Designing a nanobody against a Clostridium activating protein

A phenylalanine on a helix, amid aliphatic and charged neighbours, marks this site on the anaerobic ribonucleoside-triphosphate reductase activating protein from Clostridium. All structures and binding outcomes here are computed estimates, and none has been measured.

Target: MNYAQIRKLDVTNGPNIRTTLFVSGCTHNCNGCFNKDQQNFNYGTPFTKETEDEFIKLTMNPMVKGVNILGGEPMQQIKDNTLLNLLRRIKKETKKPIWMWSGYTFEQIIDNPKRLELLKEVDVFNRWKI

Starting nanobody: QVQLVESGGGLVQPGGSLRLSCAASGISFRVFRSGWYRQAPGKQRELVARSLASGSTNYADSVKGRFTISRDNDKSTVYLQMNSLKPEDTAVYYCNIIAYDYDTRRVLDSWGQGTQVTVSS

Modelled complex:
């Protein structure tokens, strides 16, 4: 999994101050996409174990009230368990609420076993119309 | 809490038929998938039939052509029609419903208590 950006103290997505991960890669081909580089799955930086550890550390900041998963399409990060392991670790170690955005319908998510696993770890799911 | 109540099990002779029902109560489903699973004594629980939220269905090879999964969304009920029953179909049958509850924004993954099906001469 690659990521385009991590915002340590995000005030523009969701309520309060949040730590935000912007994953790289999206096949939706949405009209009006403002970051076409973020559609490329190889764009940005590899999300390593060291990246995961740093992300958890950022979320431990008392000012951070939650976690956002944004980017291209988070529900396309299912080739391995990198995103799933991150979500489970946030839930276990920080207990801070996880918000996720996706262009998929609930039918598409529920019917895919790996996307269903991700959805079960999310506290608030926001859907974009594609 | 969601309650799943299975019914329609029992004793039947080989070649007979049964219709299992799984009634959901306590919530309003907007989007769900459902499945029937079975467990014989000393064996692992196995998938029998699945109805996806998209409307697509899957069957275990051992029941294809004999069993039919269906649903009535107005009654929040899932059915399993079992025809040409064999002794090998003897098991406890479980209903599973996976649903998204839009009001609570939670995935619900609920199981029934099971209903016994016995195929014996």
């Amino acid at each position: 999994m690659n990521y385009a950006q991590i915002r340590k103290l995000d005030v523009t997505n969701g309520p309060n101050i949040r730590t935000t991960l912007f994953v790289s890669g999206c096949t939706h081909n949405c009209n009006g996409c403002f970051n076409k580089d973020q559609q490329n799955f190889n764009y940005g930086t590899p999300f390593t174990k060291e990246t995961e550890d740093e992300f958890i550390k950022l979320t431990m900041n008392p000012m951070v009230k939650g976690v956002n998963i944004l980017g291209g399409e988070p529900m396309q990060q299912i080739k391995d368990n990198t995103l799933l392991n991150l979500l489970r670790r946030i839930k276990k170690e920080t207990k801070k609420p996880i918000w996720m955005w996706s262009g998929y319908t609930f039918e598409q998510i529920i019917d895919n076993p790996k996307r269903l696993e991700l959805l079960k770890e999310v506290d608030v799911f926001n859907r974009w119309k594609i | 809490q969601v309650q799943l109540v299975e019914s329609g099990g029992g004793l039947v002779q080989p070649g007979g038929s049964l219709r299992l029902s799984c009634a959901a109560s306590g919530i309003s489903f907007r989007v769900f998938r459902s499945g029937w699973y079975r467990q014989a004594p000393g064996k692992q629980r196995e998938l029998v039939a699945r109805s996806l939220a998209s409307g697509s269905t899957n069957y275990a090879d051992s029941v294809k052509g004999r069993f039919t999964i269906s649903r009535d969304n107005d009654k929040s009920t899932v059915y399993l029609q079992m025809n040409s029953l064999k002794p090998e179909d003897t098991a406890v049958y479980y209903c599973n419903i996976i649903a998204y509850d839009y009001d609570t924004r939670r995935v619900l993954d609920s199981w029934g208590q099971g209903t016994q099906v016995t195929v014996s001469s």

Numbering runs sequentially along each chain, without an antibody scheme, and every mutation is in the binder. Initially, binder Val31 in CDR1 rests against target Phe106 and Glu107, while CDR2 hydrogen-bonds to target Asp111. CDR3 covers target Phe106, Leu116 and Leu119, and its Asp109 forms a salt bridge with target Lys120. This design is the first running best.

1. Q: How should the Arg33Glu, Tyr100Ile, Asp109Glu variant rank against the running best? A: Below it in predicted binding. No reliable complex emerges. Isoleucine removes the ring lying against target Phe106 and Leu119, and Glu33 puts negative charge near target Asp111. Either could hurt, as could lengthening the partner of target Lys120.

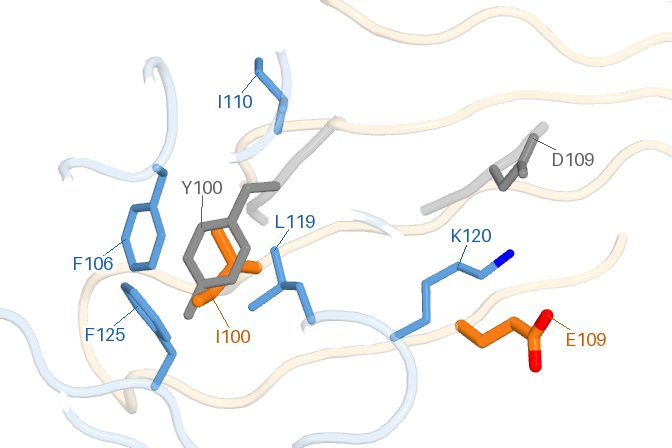
Tyr100Ile and Asp109Glu near target Phe106, Leu119 and Lys120, with old side chains gray, new ones orange and target residues blue. Each close-up shows one of several predicted models, with close polar atoms joined by dashes; the description keeps to bonds found in a majority of the models.

2. Q: Is the Arg106Asn, Asp109Gly variant predicted to be the better binder? A: No, predicted worse. Its placement is uncertain. Binder Arg106 has no lasting contact to lose, so the likelier cause is glycine's inability to form a salt bridge with target Lys120.

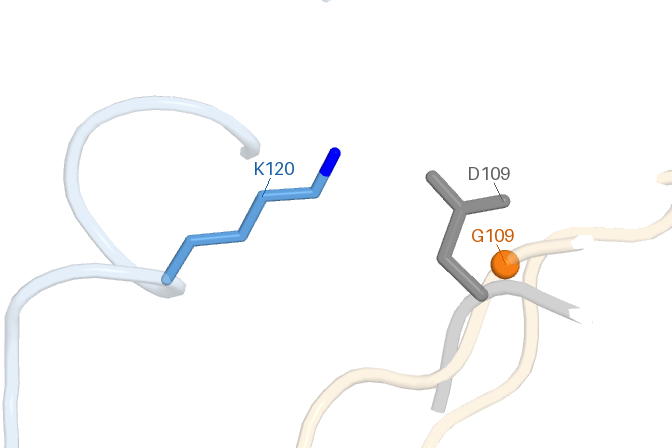
Asp109Gly beside target Lys120.

3. Q: Are Ser28Asn, Val31Asn and Leu52Pro predicted to strengthen or weaken binding? A: Predicted to weaken it. The mutations replace side chains touching target Phe106, Glu107 and Asp111, plus a serine outside the interface. Without a dependable structure, the cause stays open.

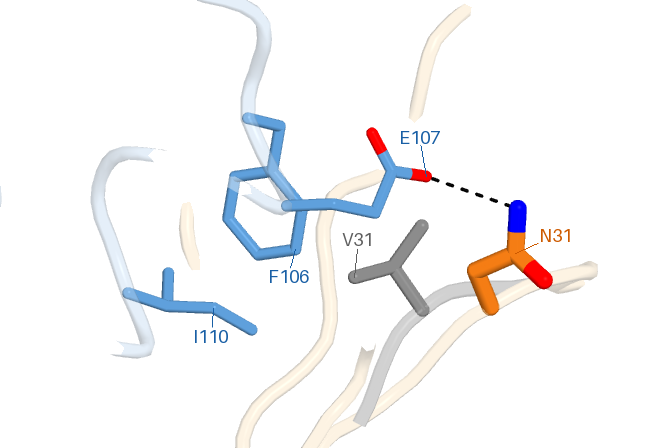
Val31Asn near target Phe106, Glu107 and Ile110.

4. Q: Suppose Val31Asn, Leu52Pro and Leu108Phe are introduced. What happens to binding? A: Little change is predicted, and the running best stays. Binder Asn31 trades contact with target Phe106 for a hydrogen bond to Glu107. CDR2 loosens around target Asp111, but binder Tyr100 reaches target Phe125, perhaps compensating. Binder Phe108 makes no lasting contact. Step 3's loss may therefore involve Ser28Asn or the absence of Leu108Phe.

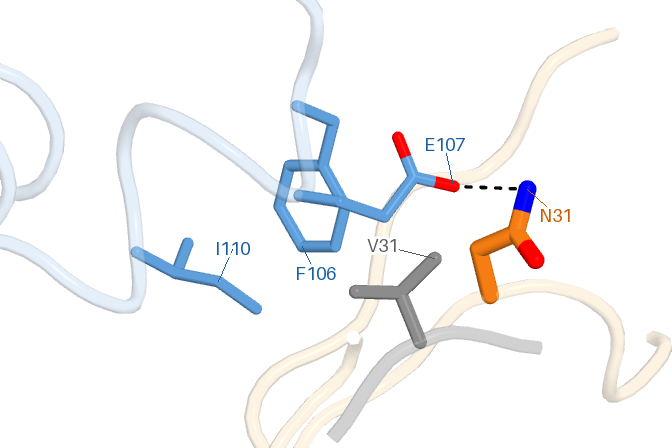
Val31Asn with target Phe106, Glu107 and Ile110.

5. Q: Assume Ser54Asp and Tyr102Val are introduced. Is binding predicted to drop? A: Yes, predicted to drop. No clear binding mode appears. Binder Ser54 hydrogen-bonds to target Asp111, which another aspartate would probably repel. Valine also removes a ring that touches target Phe106.

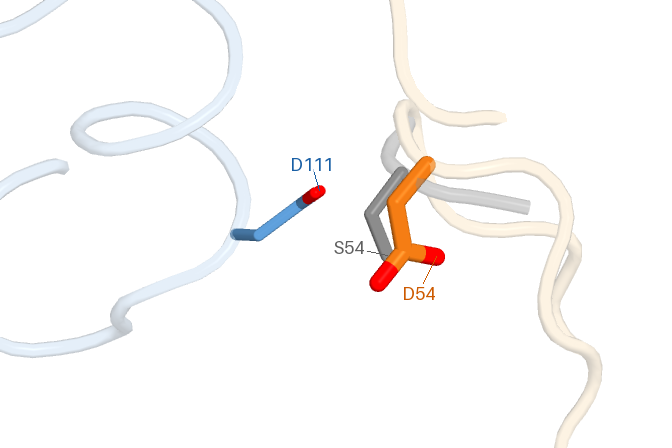
Ser54Asp beside target Asp111.

6. Q: How should the Val31Ile, Arg106His variant rank? A: Level with the running best in predicted binding, so it is not kept. Binder Ile31 touches target Glu107 but loses Phe106, and binder His106 stays uninvolved. New contacts elsewhere, with target Val124 and Lys120, bring no evident net gain.

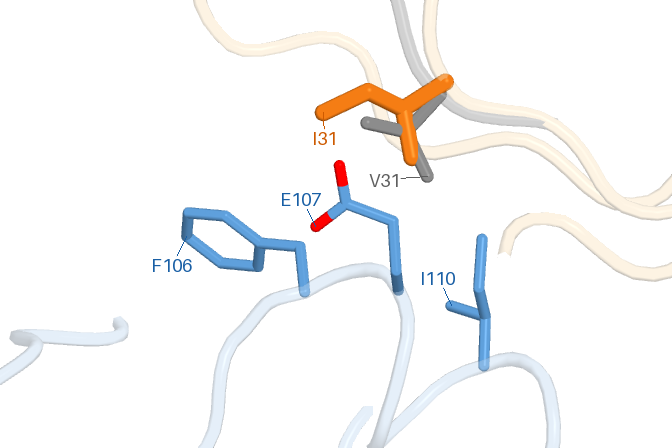
Val31Ile near target Phe106, Glu107 and Ile110.

7. Q: Is the Ala53His, Ser54Asn variant predicted to bind better? A: No, predicted worse. It cannot be placed reliably. Both original residues are small and offer backbone hydrogen bonds to target Asp111, so larger ones may prevent that close approach.

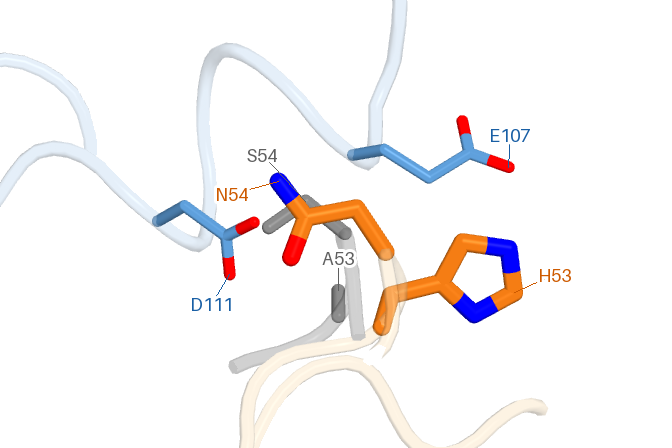
Ala53His and Ser54Asn, overlaid on the earlier pose, near target Glu107 and Asp111.

8. Q: Should Ala99Arg with Asp109Glu strengthen or weaken binding? A: The pair is predicted to weaken it. The complex is poorly defined. Glutamate keeps the charge facing target Lys120 but may overreach, while arginine adds bulk where alanine makes no steady contact. Their effects cannot be separated.

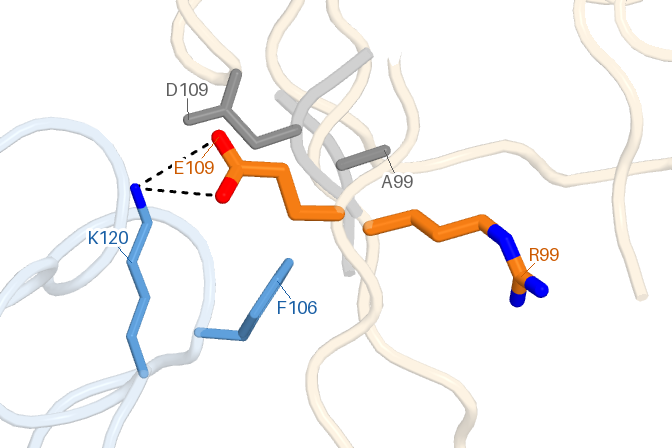
Ala99Arg and Asp109Glu with target Phe106 and Lys120.

9. Q: Suppose Leu52Tyr and Ala53Glu are introduced. What happens to binding? A: It is expected to weaken. No convincing arrangement is found. Binder Ala53 sits by target Glu107 and Asp111, probably a poor place for another acid, and tyrosine may crowd the same loop.

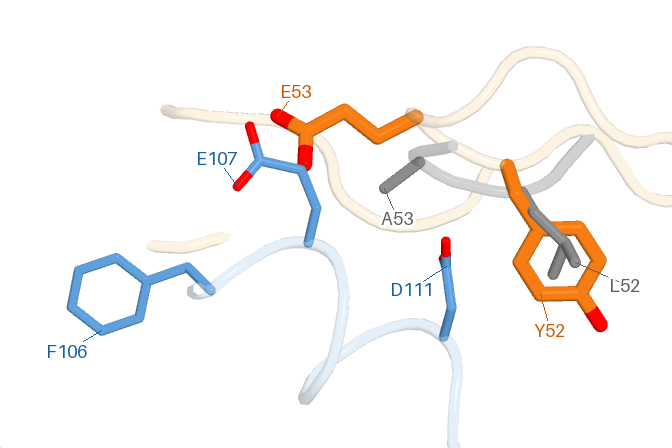
Leu52Tyr and Ala53Glu, overlaid on the earlier pose, near target Phe106, Glu107 and Asp111.

10. Q: Assume Ala53Tyr, Tyr102Leu and Arg106Gln are introduced. Does predicted binding drop? A: Yes, it drops. The geometry is unresolved. As in steps 7 and 9, enlarging binder Ala53 accompanies a loss, suggesting limited room by target Asp111, though other mutations are present each time.

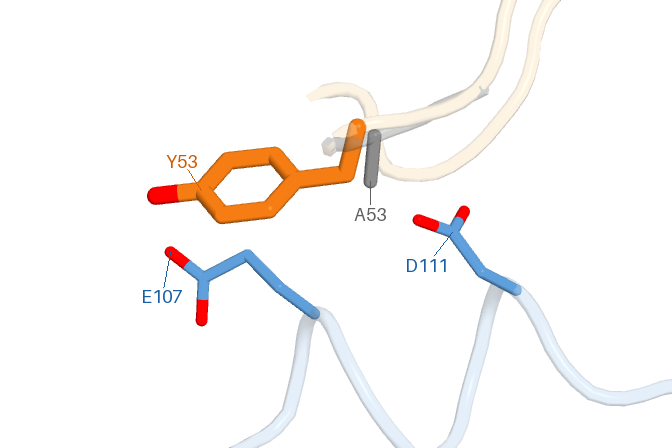
Ala53Tyr, overlaid on the earlier pose, near target Glu107 and Asp111.

11. Q: How should the Val31Ile, Arg33Ser, Arg105Asn variant rank? A: Far above the running best in predicted binding, and it takes over. The binder shifts. Its Ser33 nestles against target Ile110 and Leu116, where arginine only grazed the surface. Binder Asn105 bonds backbone to backbone with target Phe125 and hydrogen-bonds to Asn126. Binder Ile31 retains valine's partners, while Arg50 and Asn96 gain contacts with target Leu116 and Lys120, respectively. Since Val31Ile brings no evident gain in step 6, replacing the long arginines plausibly allows the closer fit, though no mutation is isolated.

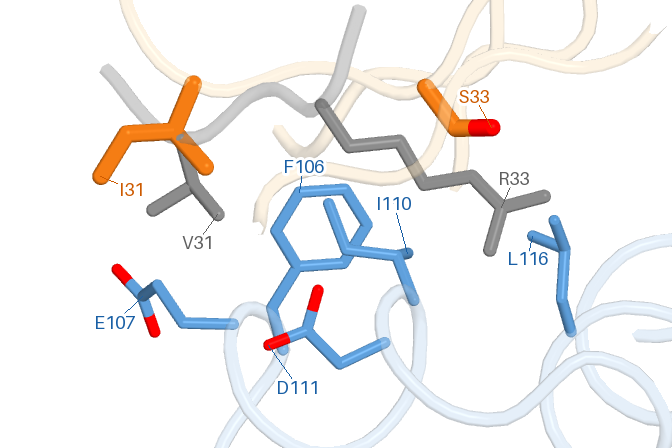
Val31Ile and Arg33Ser near target Phe106, Glu107, Ile110 and Leu116.

12. Q: Is the Tyr100Phe, Asp109Thr variant predicted to be the better binder? A: No, predicted far worse. Phenylalanine, lacking tyrosine's hydroxyl, keeps target Phe106 but loses both the contact with Phe125 and the hydrogen bond to its backbone. Threonine gives up the salt bridge to target Lys120, and binder Ile31 also disengages. Both polar links may matter.

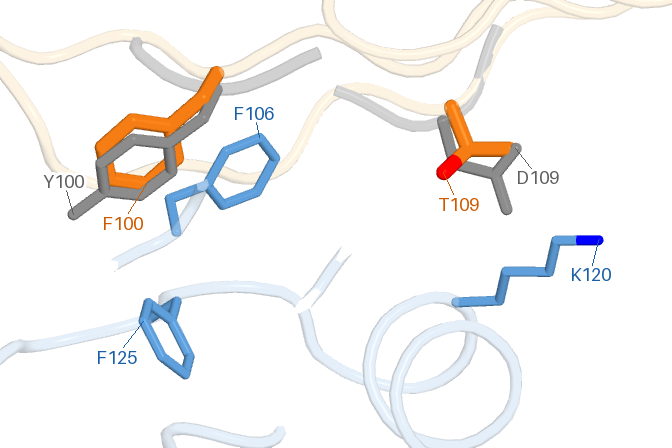
Tyr100Phe and Asp109Thr with target Phe106, Lys120 and Phe125.

13. Q: Are Ser33Tyr and Val107Arg predicted to strengthen or weaken binding? A: Predicted to weaken it greatly. No trustworthy complex results. Binder Val107 lies against target Leu119 and Val122 and pairs its backbone with Asp123, a setting probably ill suited to a long, charged side chain. Tyrosine also restores bulk at binder position 33.

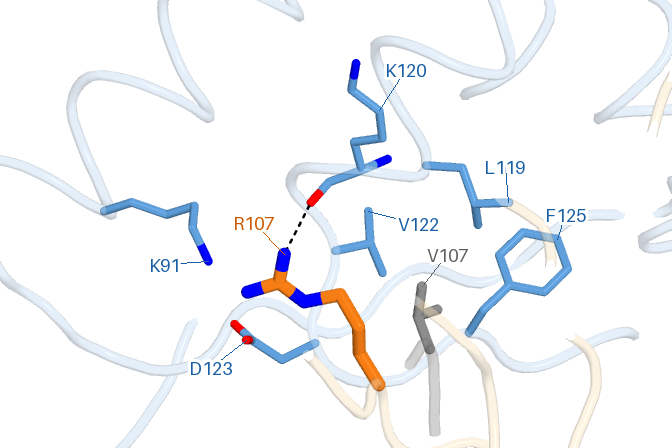
Val107Arg near target Leu119, Lys120, Val122 and Asp123.

14. Q: Suppose Phe29Leu and Ile98Val are introduced. What happens to binding? A: It is predicted to improve, and both join the running best. Binder Val98 touches target Leu116 and Lys120 just as isoleucine does, and binder position 29 remains outside the interface. Binder Asp109 adds some contact with target Lys120, but the contacts do not really explain the gain.

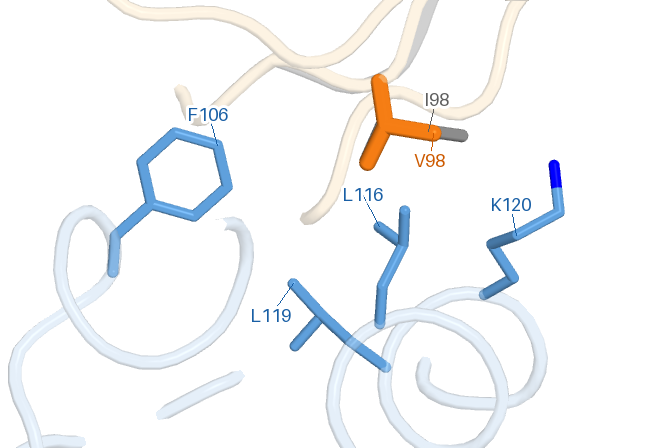
Ile98Val near target Phe106, Leu116, Leu119 and Lys120.

15. Q: Assume Ser33Lys, Leu52Tyr and Arg106Lys are introduced. Is binding predicted to drop? A: Yes, sharply. The binder finds no clear seat. Its Lys33 would bring length and charge against hydrophobic target Ile110 and Leu116, while tyrosine may crowd target Asp111 and Pro113.

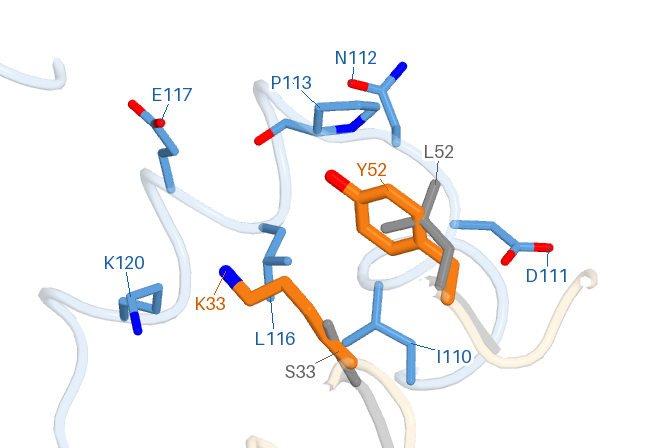
Ser33Lys and Leu52Tyr, overlaid on the earlier pose, near target Ile110, Asp111, Pro113 and Leu116.

16. Q: How should the Arg50Ser, Ala99Glu, Asn105His variant rank? A: Far below the running best in predicted binding. Its orientation is uncertain. Serine cannot replace binder Arg50's salt bridge to target Glu117, histidine may disturb the bonds to target Phe125 and Asn126, and glutamate brings charge near target Phe106. Any could contribute.

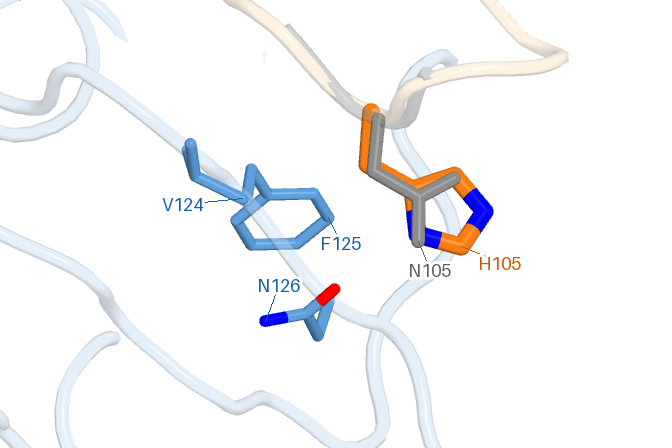
Asn105His beside target Val124, Phe125 and Asn126.

17. Q: Is the Leu52Met, Tyr100Phe, Asp109Tyr variant predicted to bind better? A: No, predicted worse. Methionine keeps target Pro113 but loses Asp111. The new rings still touch target Phe106, Phe125 and Lys120, yet the hydrogen bond to Phe125 and the salt bridge to Lys120 vanish. That lysine also swaps a hydrogen bond from binder Asn96 to Tyr37 and sits near the like-charged binder Arg50. Nonpolar contact seems an incomplete substitute for the polar links.

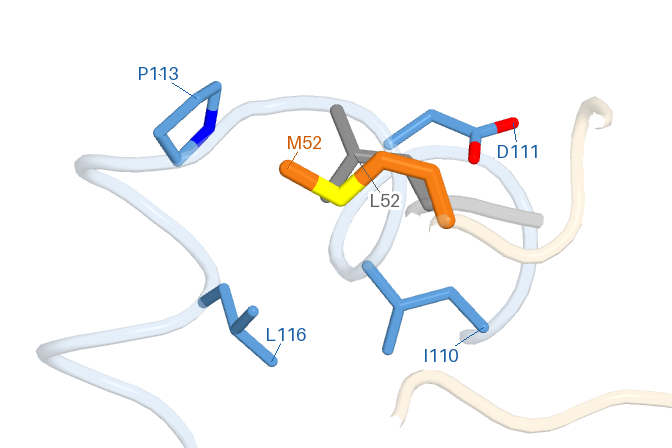
Leu52Met near target Ile110, Asp111, Pro113 and Leu116.

18. Q: Should Ser54Leu, Val98Glu and Ala99Thr strengthen or weaken binding? A: They are predicted to weaken it greatly. The modelled complex is unreliable. Leucine has no hydroxyl to offer target Asp111, and glutamate would press a charge against target Leu116, probably a cost despite nearby Lys120.

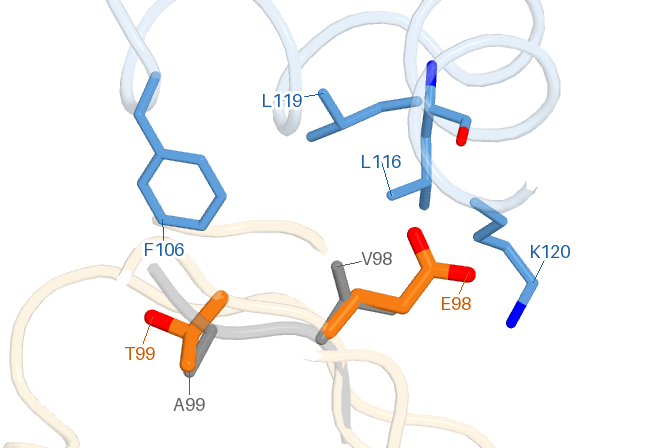
Val98Glu and Ala99Thr, overlaid on the earlier pose, near target Phe106, Leu116 and Lys120.

The overall best comes from step 14 and carries Phe29Leu, Val31Ile, Arg33Ser, Ile98Val and Arg105Asn. It is predicted to bind far better than the start, with moderate confidence in its interface.

Final nanobody: QVQLVESGGGLVQPGGSLRLSCAASGISLRIFSSGWYRQAPGKQRELVARSLASGSTNYADSVKGRFTISRDNDKSTVYLQMNSLKPEDTAVYYCNIVAYDYDTNRVLDSWGQGTQVTVSS

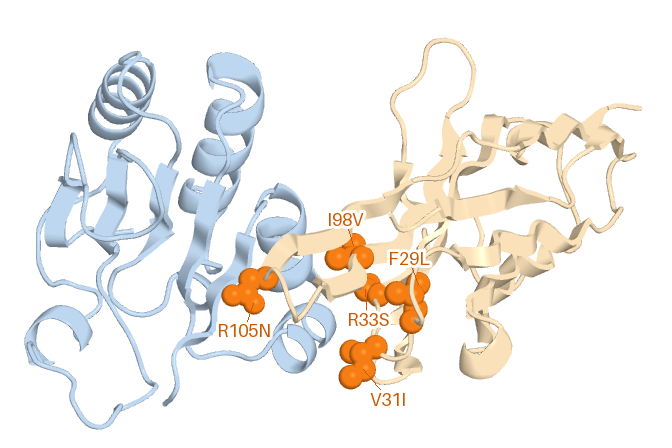
The final complex, with the target pale blue, the binder pale orange and the mutated side chains as orange spheres.

What does this target want? The predictions favor a close hydrophobic fit edged with polar links, although grouped mutations leave each position's role an inference. Compact binder residues, Ser33 and Val98, cover the patch around target Leu116. Binder Ile31 and Tyr100 meet target Phe106, with the tyrosine also hydrogen-bonding to Phe125. Binder Asn105 and Val107 pair with the target backbone at Phe125 and Asp123.

Around target Asp111, the predictions favor binder Leu52, a small Ala53 and a hydrogen-bonding Ser54. They also favor matched charges, with binder Arg50 facing target Glu117 and binder Asp109 facing target Lys120. In the binder, they argue against bulk at 33, 53 or 54, acids at 53 or 54, charge at 98 or 107, and giving up the Tyr100 hydroxyl together with the Asp109 salt bridge.